The target is a response regulatory domain-containing protein.

Target sequence: MALRILLADDEKEFVETLAERLTLRGHATRVVYDGPSALAAVEDEVPDVAVLDLLMPGLPGDETLRRIKAAHPELPVILLTGHDAVDDTGVAPAAQAFACLTKPLSFAVFQETLEAAAQSARSGGVPSSQGGRL

Starting minibinder sequence: PSKEERVKEVLREFFREERSSAGDDDELIEEFAEIVRGEPNPVIASEAILELAKERGANVDVQNMTLYVGLARAVRELHEYLRQ

Structure prediction before any mutation:
């Protein structure tokens, strides 16, 4: 299924290559290189899934995630990290994120996670808040 | 060295730095060079190269984005070189 995917990562070669691999598989990708640009891109057009590198200069990925979820709680966000960073950050960004994936990134795992995130937003979003009572 | 030999040299060095047996297989390197010359999209070419290496028993992880990005960069540079 074709998805609109926002990719935010300051490693240009990595993120542009990742975007091209996804485009070859029929997805629409938008690439930005920092947190402020990711926030602006979401406000311009809400994607189906956002992917954020945790360690971006300027506005870190965890703060970018927090702001996105505050404004767009239904938008699934996947975090990428450069190591087993959960203990290192002391922060629980995974609580707001749909998933947290480690680099080096496996493309197969990433594709599965994108599909699961998109499915979660469409099938299991907030049906209890809107359909379950009335 | 000819453009063709330079292409093979770059591919050989790439796979040797990745500690892959593909870097020491002259026939396989020639096949990689043919892919580079025949496929103008460096991402598609890189995917084909890594799948061929895997099929021939080389120690490559075709899902590893770091390896993939490095190869795609090398292929892109080779494509630019070949156009000169």

All structures and outcomes here come from computed predictions of the interface, not from measurements.

## Step 1: p.Thr66Glu

Thr66, in the binder's fourth helix, only grazes the target's Pro104. Binding-wise, the p.Thr66Glu variant is predicted to be greatly improved.

Glu66 rests against Pro104. Elsewhere, binder Glu47 gains packing against target Arg21, while binder Val43 and Tyr68 lose theirs against target Leu24 and Thr17, respectively. Threonine branches close to the backbone and fits helices poorly, so an unbranched side chain may steady this helix. The variant becomes the parent sequence, on which further mutations are made.

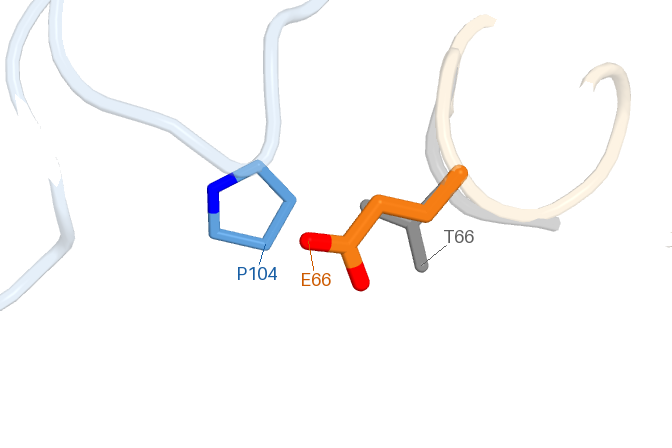
Close-up of p.Thr66Glu beside target Pro104, with the old side chain in gray, the new one in orange and the target in blue. These views use one predicted model apiece and draw its polar contacts as dashes; the text goes by what most predictions agree on, which may be fewer bonds.

## Step 2: p.Asn64Leu

Asn64 lies in the binder loop before helix 4, brushing target Pro104 and Leu105. Under p.Asn64Leu, predicted binding to the target is far worse.

Leu64 packs against Pro104, and binder Glu66 adds a hydrogen bond to the backbone of Leu105. These gains do not explain the result. Asparagine adopts backbone shapes that are difficult for leucine, so the loop may need it to turn properly. Asn64 stays.

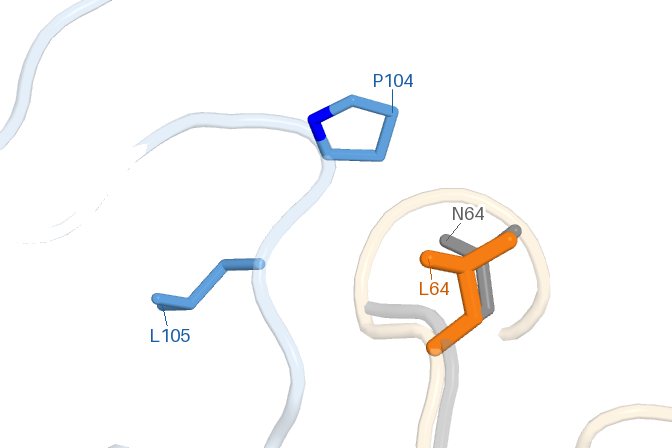
The p.Asn64Leu mutation with target Pro104 and Leu105.

## Step 3: p.Arg73Glu

The p.Arg73Glu mutation reverses a charge in binder helix 4, where Arg73 lies against target Glu13 and forms a salt bridge with it. The predicted consequence for complex formation is a loss.

Glu73 places a negative charge close to that of Glu13, and repulsion between the carboxylates is the likely cost. The parent sequence keeps Arg73.

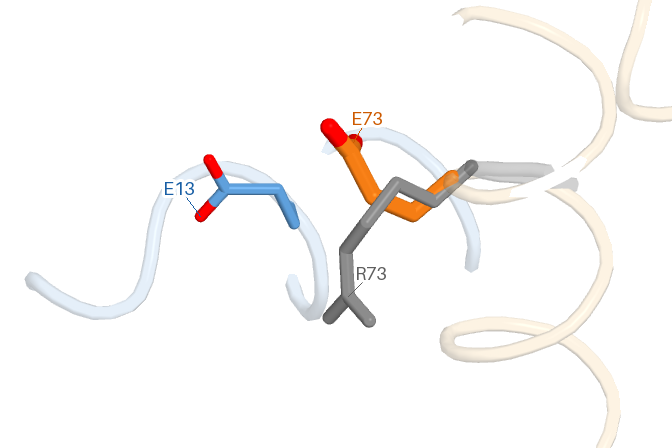
The p.Arg73Glu mutation with target Glu13.

## Step 4: p.Gln63Ile

Gln63, in the binder loop before helix 4, makes a backbone-to-backbone hydrogen bond with target Phe107. It also packs against target Ala108 and hydrogen-bonds to that residue's backbone. With p.Gln63Ile, interaction with the target is expected to be strongly disfavoured.

Ile63 holds no lasting contact with the target. Binder Asn64 now meets target Pro104, and binder Glu66 reaches target Phe14 and the Leu105 backbone, without making up the difference. Isoleucine's branched, nonpolar side chain cannot hydrogen-bond and may also pull the loop out of its backbone pairing. Gln63 is retained.

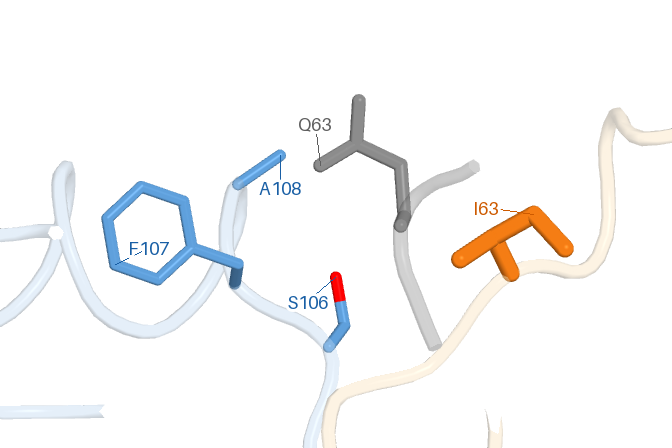
The p.Gln63Ile mutation with target Ser106, Phe107 and Ala108.

## Step 5: p.Asn41His

Asn41, in the binder loop before helix 3, hydrogen-bonds to target Glu20. In terms of modelled binding, the p.Asn41His variant is severely impaired.

His41 leans on Glu20 without the hydrogen bond, and binder Glu47 loses its packing against target Arg21. Histidine can donate hydrogen bonds, but its ring probably cannot place a donor where the small amide does. The mutation is dropped.

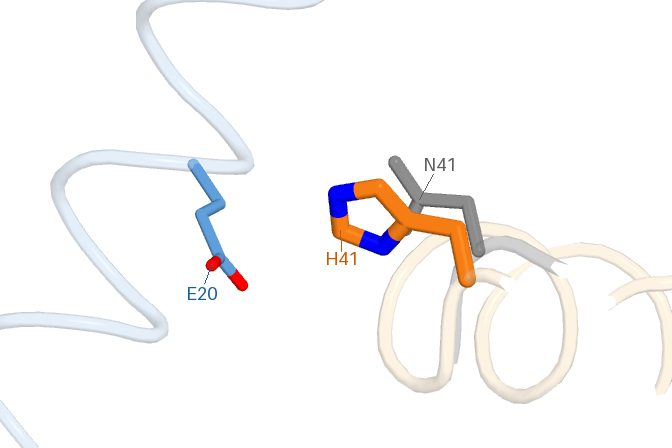
The p.Asn41His mutation with target Glu20.

## Step 6: p.Tyr68Phe

Tyr68, in binder helix 4, lies against target Arg21. Under p.Tyr68Phe, which removes only the ring's hydroxyl group, binding to the target is predicted to be better.

Phe68 keeps the Arg21 contact and also packs against target Thr17. The less polar ring plausibly settles more easily against the threonine methyl group and the hydrocarbon stretch of the arginine. The parent sequence now carries p.Thr66Glu/p.Tyr68Phe.

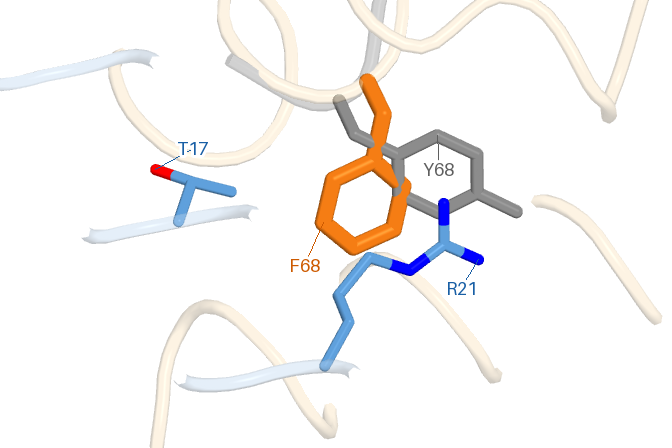
The p.Tyr68Phe mutation with target Thr17 and Arg21.

## Step 7: p.Glu47Tyr

Glu47, in binder helix 3, forms salt bridges with target Arg21 and Arg25 and packs against the former. For complex formation, the computed consequence of p.Glu47Tyr is a large loss.

Tyr47 makes only glancing contact with Arg21. A neutral ring cannot balance the arginines' positive charge as a carboxylate does, and its bulk may be hard to accommodate here. Glu47 stays.

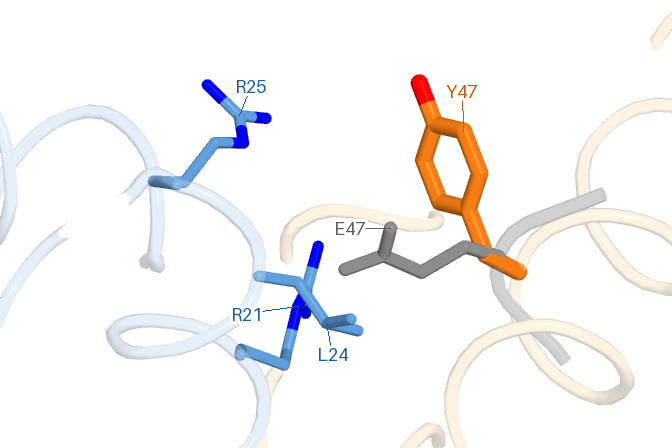
The p.Glu47Tyr mutation with target Arg21, Leu24 and Arg25.

## Step 8: p.Lys8Arg

Lys8 sits in binder helix 1 and has no persistent contact with the target. In the p.Lys8Arg variant, interaction with the target is expected to be essentially unaffected.

Arg8 also stays clear of the target, as seems reasonable for a charge-preserving swap away from the interface. Binder Glu66 gains a hydrogen bond to the target's Leu105 backbone, but that bond also appears in steps 2 and 4, so it is a poor guide to outcome. Lys8 is kept.

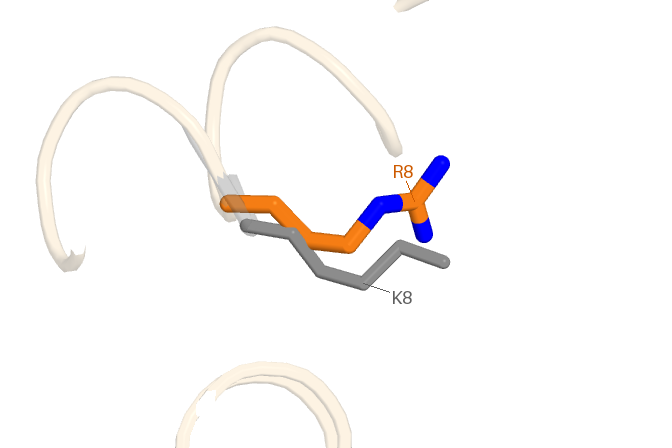
The p.Lys8Arg mutation, with no target residue near enough to be drawn.

## Step 9: p.Glu66Arg

The p.Glu66Arg mutation reverses the charge of the binder helix 4 residue that rests on target Pro104. Binding-wise, the variant is predicted to be about unchanged.

Arg66 only skims Pro104, while binder Met65 gains contact with target Phe14 and loses it with Thr17. Neither negative charge nor close packing on Pro104 seems necessary, which suggests that step 1 owes more to the removal of threonine. The parent sequence keeps Glu66.

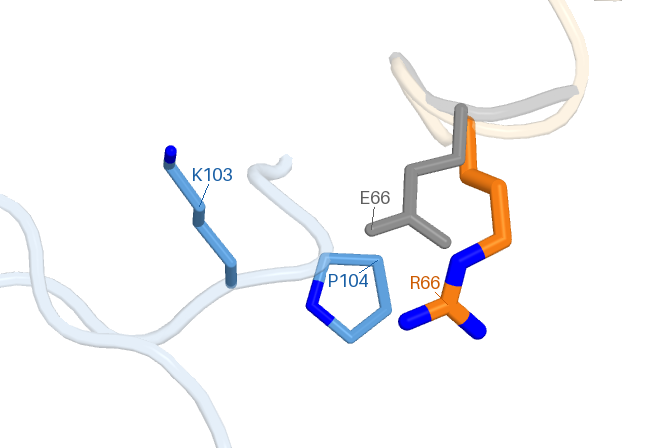
The p.Glu66Arg mutation with target Lys103 and Pro104.

## Step 10: p.Val43Ala

Val43, in binder helix 3, sits against target Glu20. Under p.Val43Ala, computed binding to the target is worse.

Ala43 scarcely reaches target Glu20 and Leu24. Binder Glu47 loses its packing against target Arg21, although the backbone of binder Val62 gains a hydrogen bond to that arginine. Alanine is probably too small to fill the space between the binder and target helices. Val43 is retained.

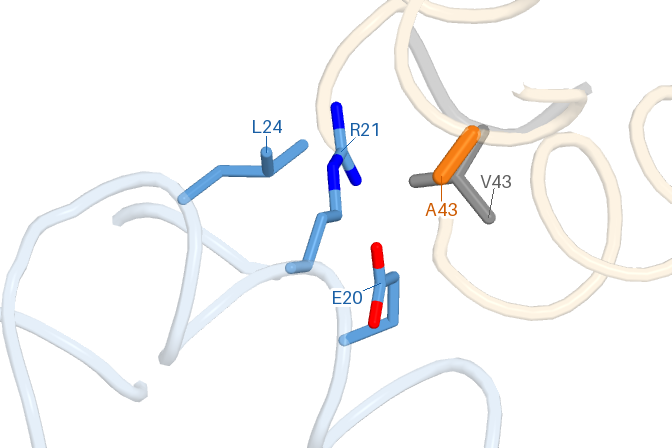
The p.Val43Ala mutation with target Glu20, Arg21 and Leu24.

## Step 11: p.Glu47Ala

The p.Glu47Ala mutation shortens the binder helix 3 side chain that pairs with target Arg21 and Arg25. Its predicted effect on complex formation is a loss.

Ala47 has no stable target contact, and the bond from binder Glu66 to the target's Leu105 backbone reappears. Alanine and tyrosine both forfeit the salt bridges, which points to the negative charge as the useful feature; tyrosine's larger penalty may reflect its size. Glu47 again stays.

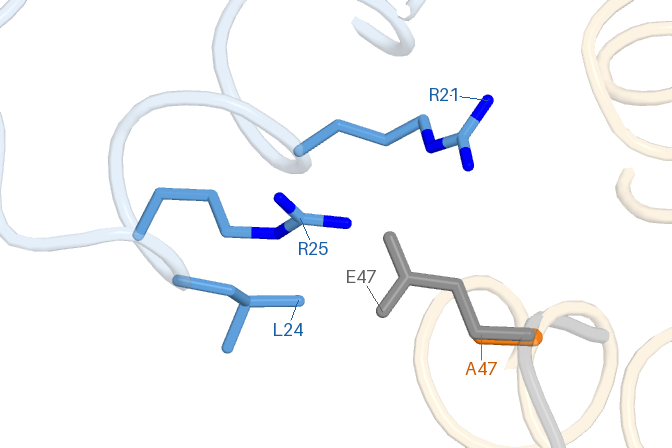
The p.Glu47Ala mutation with target Arg21, Leu24 and Arg25.

## Step 12: p.Arg73Gln

The p.Arg73Gln mutation puts a neutral amide in binder helix 4, in place of the arginine salt-bridged to target Glu13. In this variant, interaction with the target is modelled as largely unaffected.

Gln73 hardly meets Glu13, while binder Glu66 picks up target Phe14 and a hydrogen bond to the Leu105 backbone. The salt bridge appears dispensable, supporting repulsion as the explanation for step 3. The parent sequence stands.

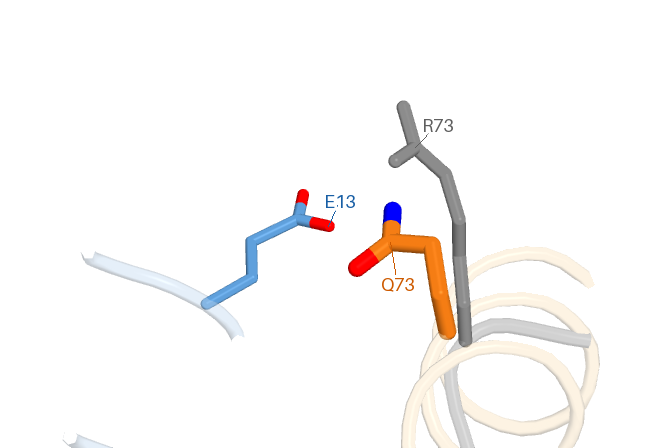
The p.Arg73Gln mutation with target Glu13.

## Step 13: p.Val69Ala

Val69, in binder helix 4, nestles against target Glu13, Phe14 and Thr17. As for predicted binding, the p.Val69Ala variant is roughly unchanged.

Ala69 keeps only the Thr17 contact. Binder Met65 and Glu66 both gain packing against Phe14, and Glu66 hydrogen-bonds to the target's Leu105 backbone. These neighbours may compensate for the smaller side chain. The mutation is not carried forward.

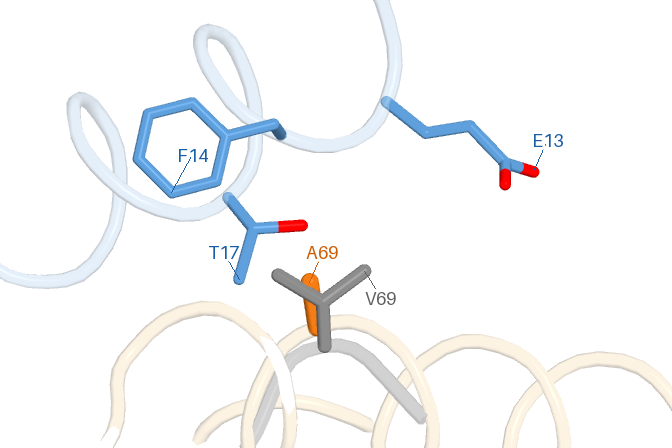
The p.Val69Ala mutation with target Glu13, Phe14 and Thr17.

## Step 14: p.Val69Glu

Binder Val69, with its contacts to target Glu13, Phe14 and Thr17, now gives way to an acidic residue. Under p.Val69Glu, binding to the target is expected to be worse.

Glu69 packs against Glu13 and Phe14 and hydrogen-bonds to the Phe14 backbone, but its charge lies near that of Glu13. The Thr17 contact disappears, as does the packing of binder Glu66 against target Pro104. As at position 73, repulsion is the likely problem. Val69 stays.

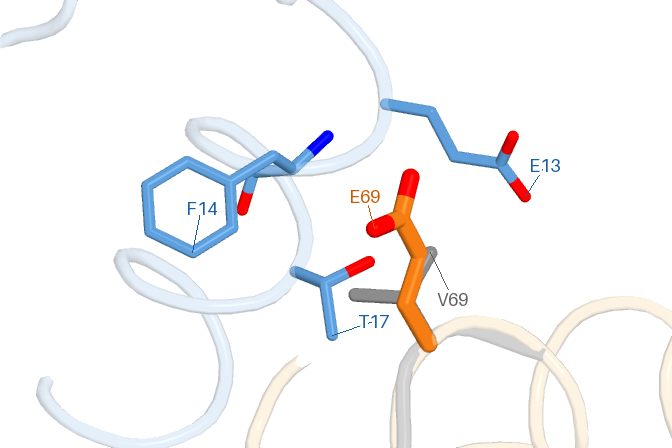
The p.Val69Glu mutation with target Glu13, Phe14 and Thr17.

## Step 15: p.Arg73His

The p.Arg73His mutation replaces the binder's salt-bridge partner for target Glu13 with a shorter, mostly neutral side chain. The computed consequence for complex formation is no real difference.

His73 lies against Glu13 and hydrogen-bonds to it. This fits a position that tolerates varied polar residues, provided they are not acidic. Arg73 remains in the parent sequence.

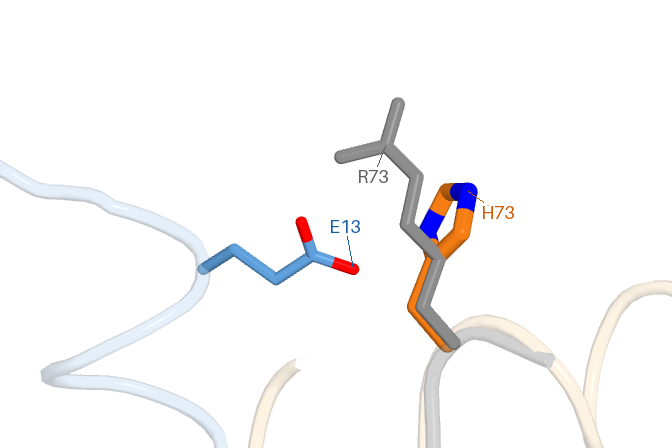
The p.Arg73His mutation with target Glu13.

## Step 16: p.Glu66Met

The p.Glu66Met mutation puts a flexible, nonpolar side chain where binder helix 4 meets target Pro104. With this variant, interaction with the target is predicted to be little affected.

Met66 preserves the Pro104 packing, and binder Met65 adds contact with target Phe14. Acidic, basic and nonpolar residues thus fare alike here, perhaps because all are long and well suited to a helix. Glu66 is kept.

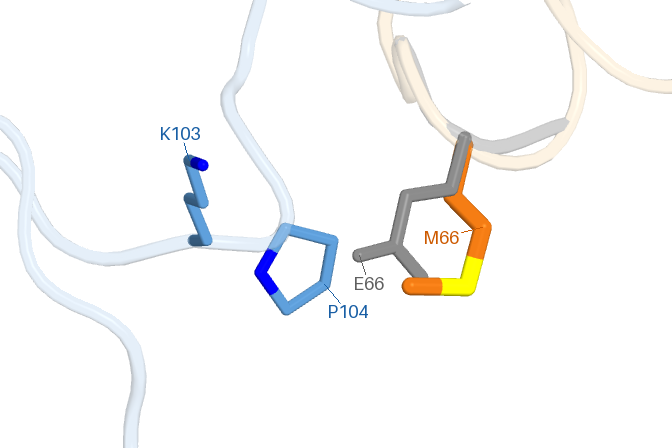
The p.Glu66Met mutation with target Lys103 and Pro104.

## Step 17: p.Asn41Leu

The p.Asn41Leu mutation swaps the binder loop amide that hydrogen-bonds to target Glu20 for a hydrocarbon of similar size. Binding-wise, the variant is predicted to be heavily impaired.

Its placement on the target is too uncertain for new contacts to be described. Leucine's side chain cannot donate a hydrogen bond, so together with step 5 this suggests a need for the bond to Glu20, for asparagine's effect on loop shape, or both. Asn41 stays.

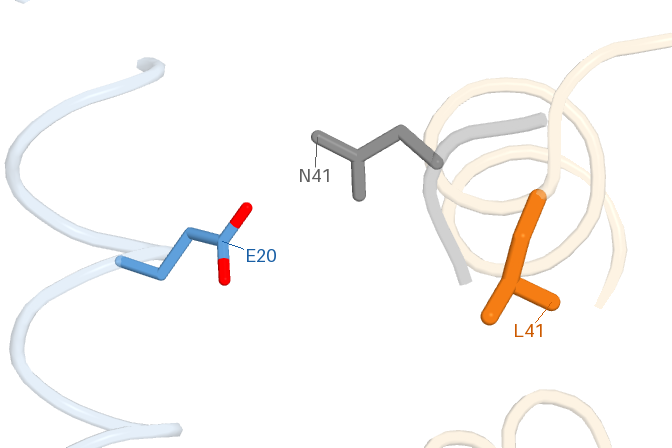
The p.Asn41Leu variant laid onto the parent sequence's pose, with target Glu20.

## Step 18: p.Arg73Lys

The p.Arg73Lys mutation exchanges one basic residue for another where binder helix 4 packs against and salt-bridges to target Glu13. Under this mutation, modelled binding to the target is about the same.

Lys73 touches Glu13 without a salt bridge, and binder Glu66 again gains target Phe14 and the hydrogen bond to the Leu105 backbone. Once more, the ion pair seems optional. The parent sequence is left as it is.

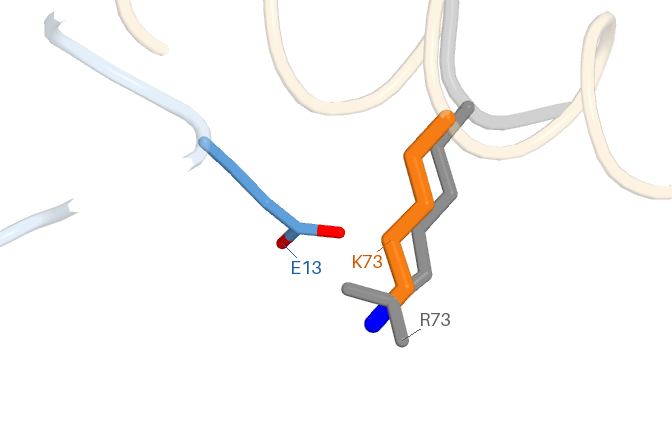
The p.Arg73Lys mutation with target Glu13.

## The resulting design

The best design overall is p.Thr66Glu/p.Tyr68Phe, from steps 1 and 6. It is predicted to bind far better than the starting sequence, and its interface is modelled with confidence.

Final sequence: PSKEERVKEVLREFFREERSSAGDDDELIEEFAEIVRGEPNPVIASEAILELAKERGANVDVQNMELFVGLARAVRELHEYLRQ

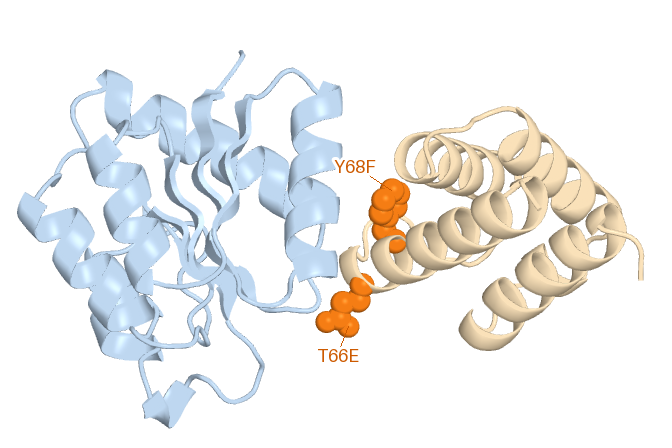
The whole final complex, with the target in pale blue, the binder in pale orange and the side chains that differ from the start as orange spheres.

## What the target wants from a binder

The predictions favour specific polar anchors on the binder: Asn41 hydrogen-bonded to target Glu20, an acidic Glu47 paired with target Arg21 and Arg25, and Gln63 bonded to the target backbone at Phe107 and Ala108. They also favour keeping binder Asn64, possibly for loop shape.

Nonpolar packing supports these anchors. Binder position 43 prefers valine to alanine, and position 68 prefers phenylalanine to tyrosine against target Thr17 and Arg21. Binder Met65 lies among target Thr17, Leu18, Arg21, Leu105 and Phe107 and pairs with the Leu105 backbone; it looks central, although no step tests it.

Other binder positions allow more choice. Position 66 does about equally well with glutamate, arginine or methionine, position 69 with valine or alanine, and position 73 with arginine, lysine, histidine or glutamine.

The predictions argue against threonine at binder position 66, against trading the loop amides at 41, 63 and 64 for branched hydrocarbons or Asn41 for histidine, against removing the charge at 47, and against acidic residues at 69 or 73, where they face the target's Glu13.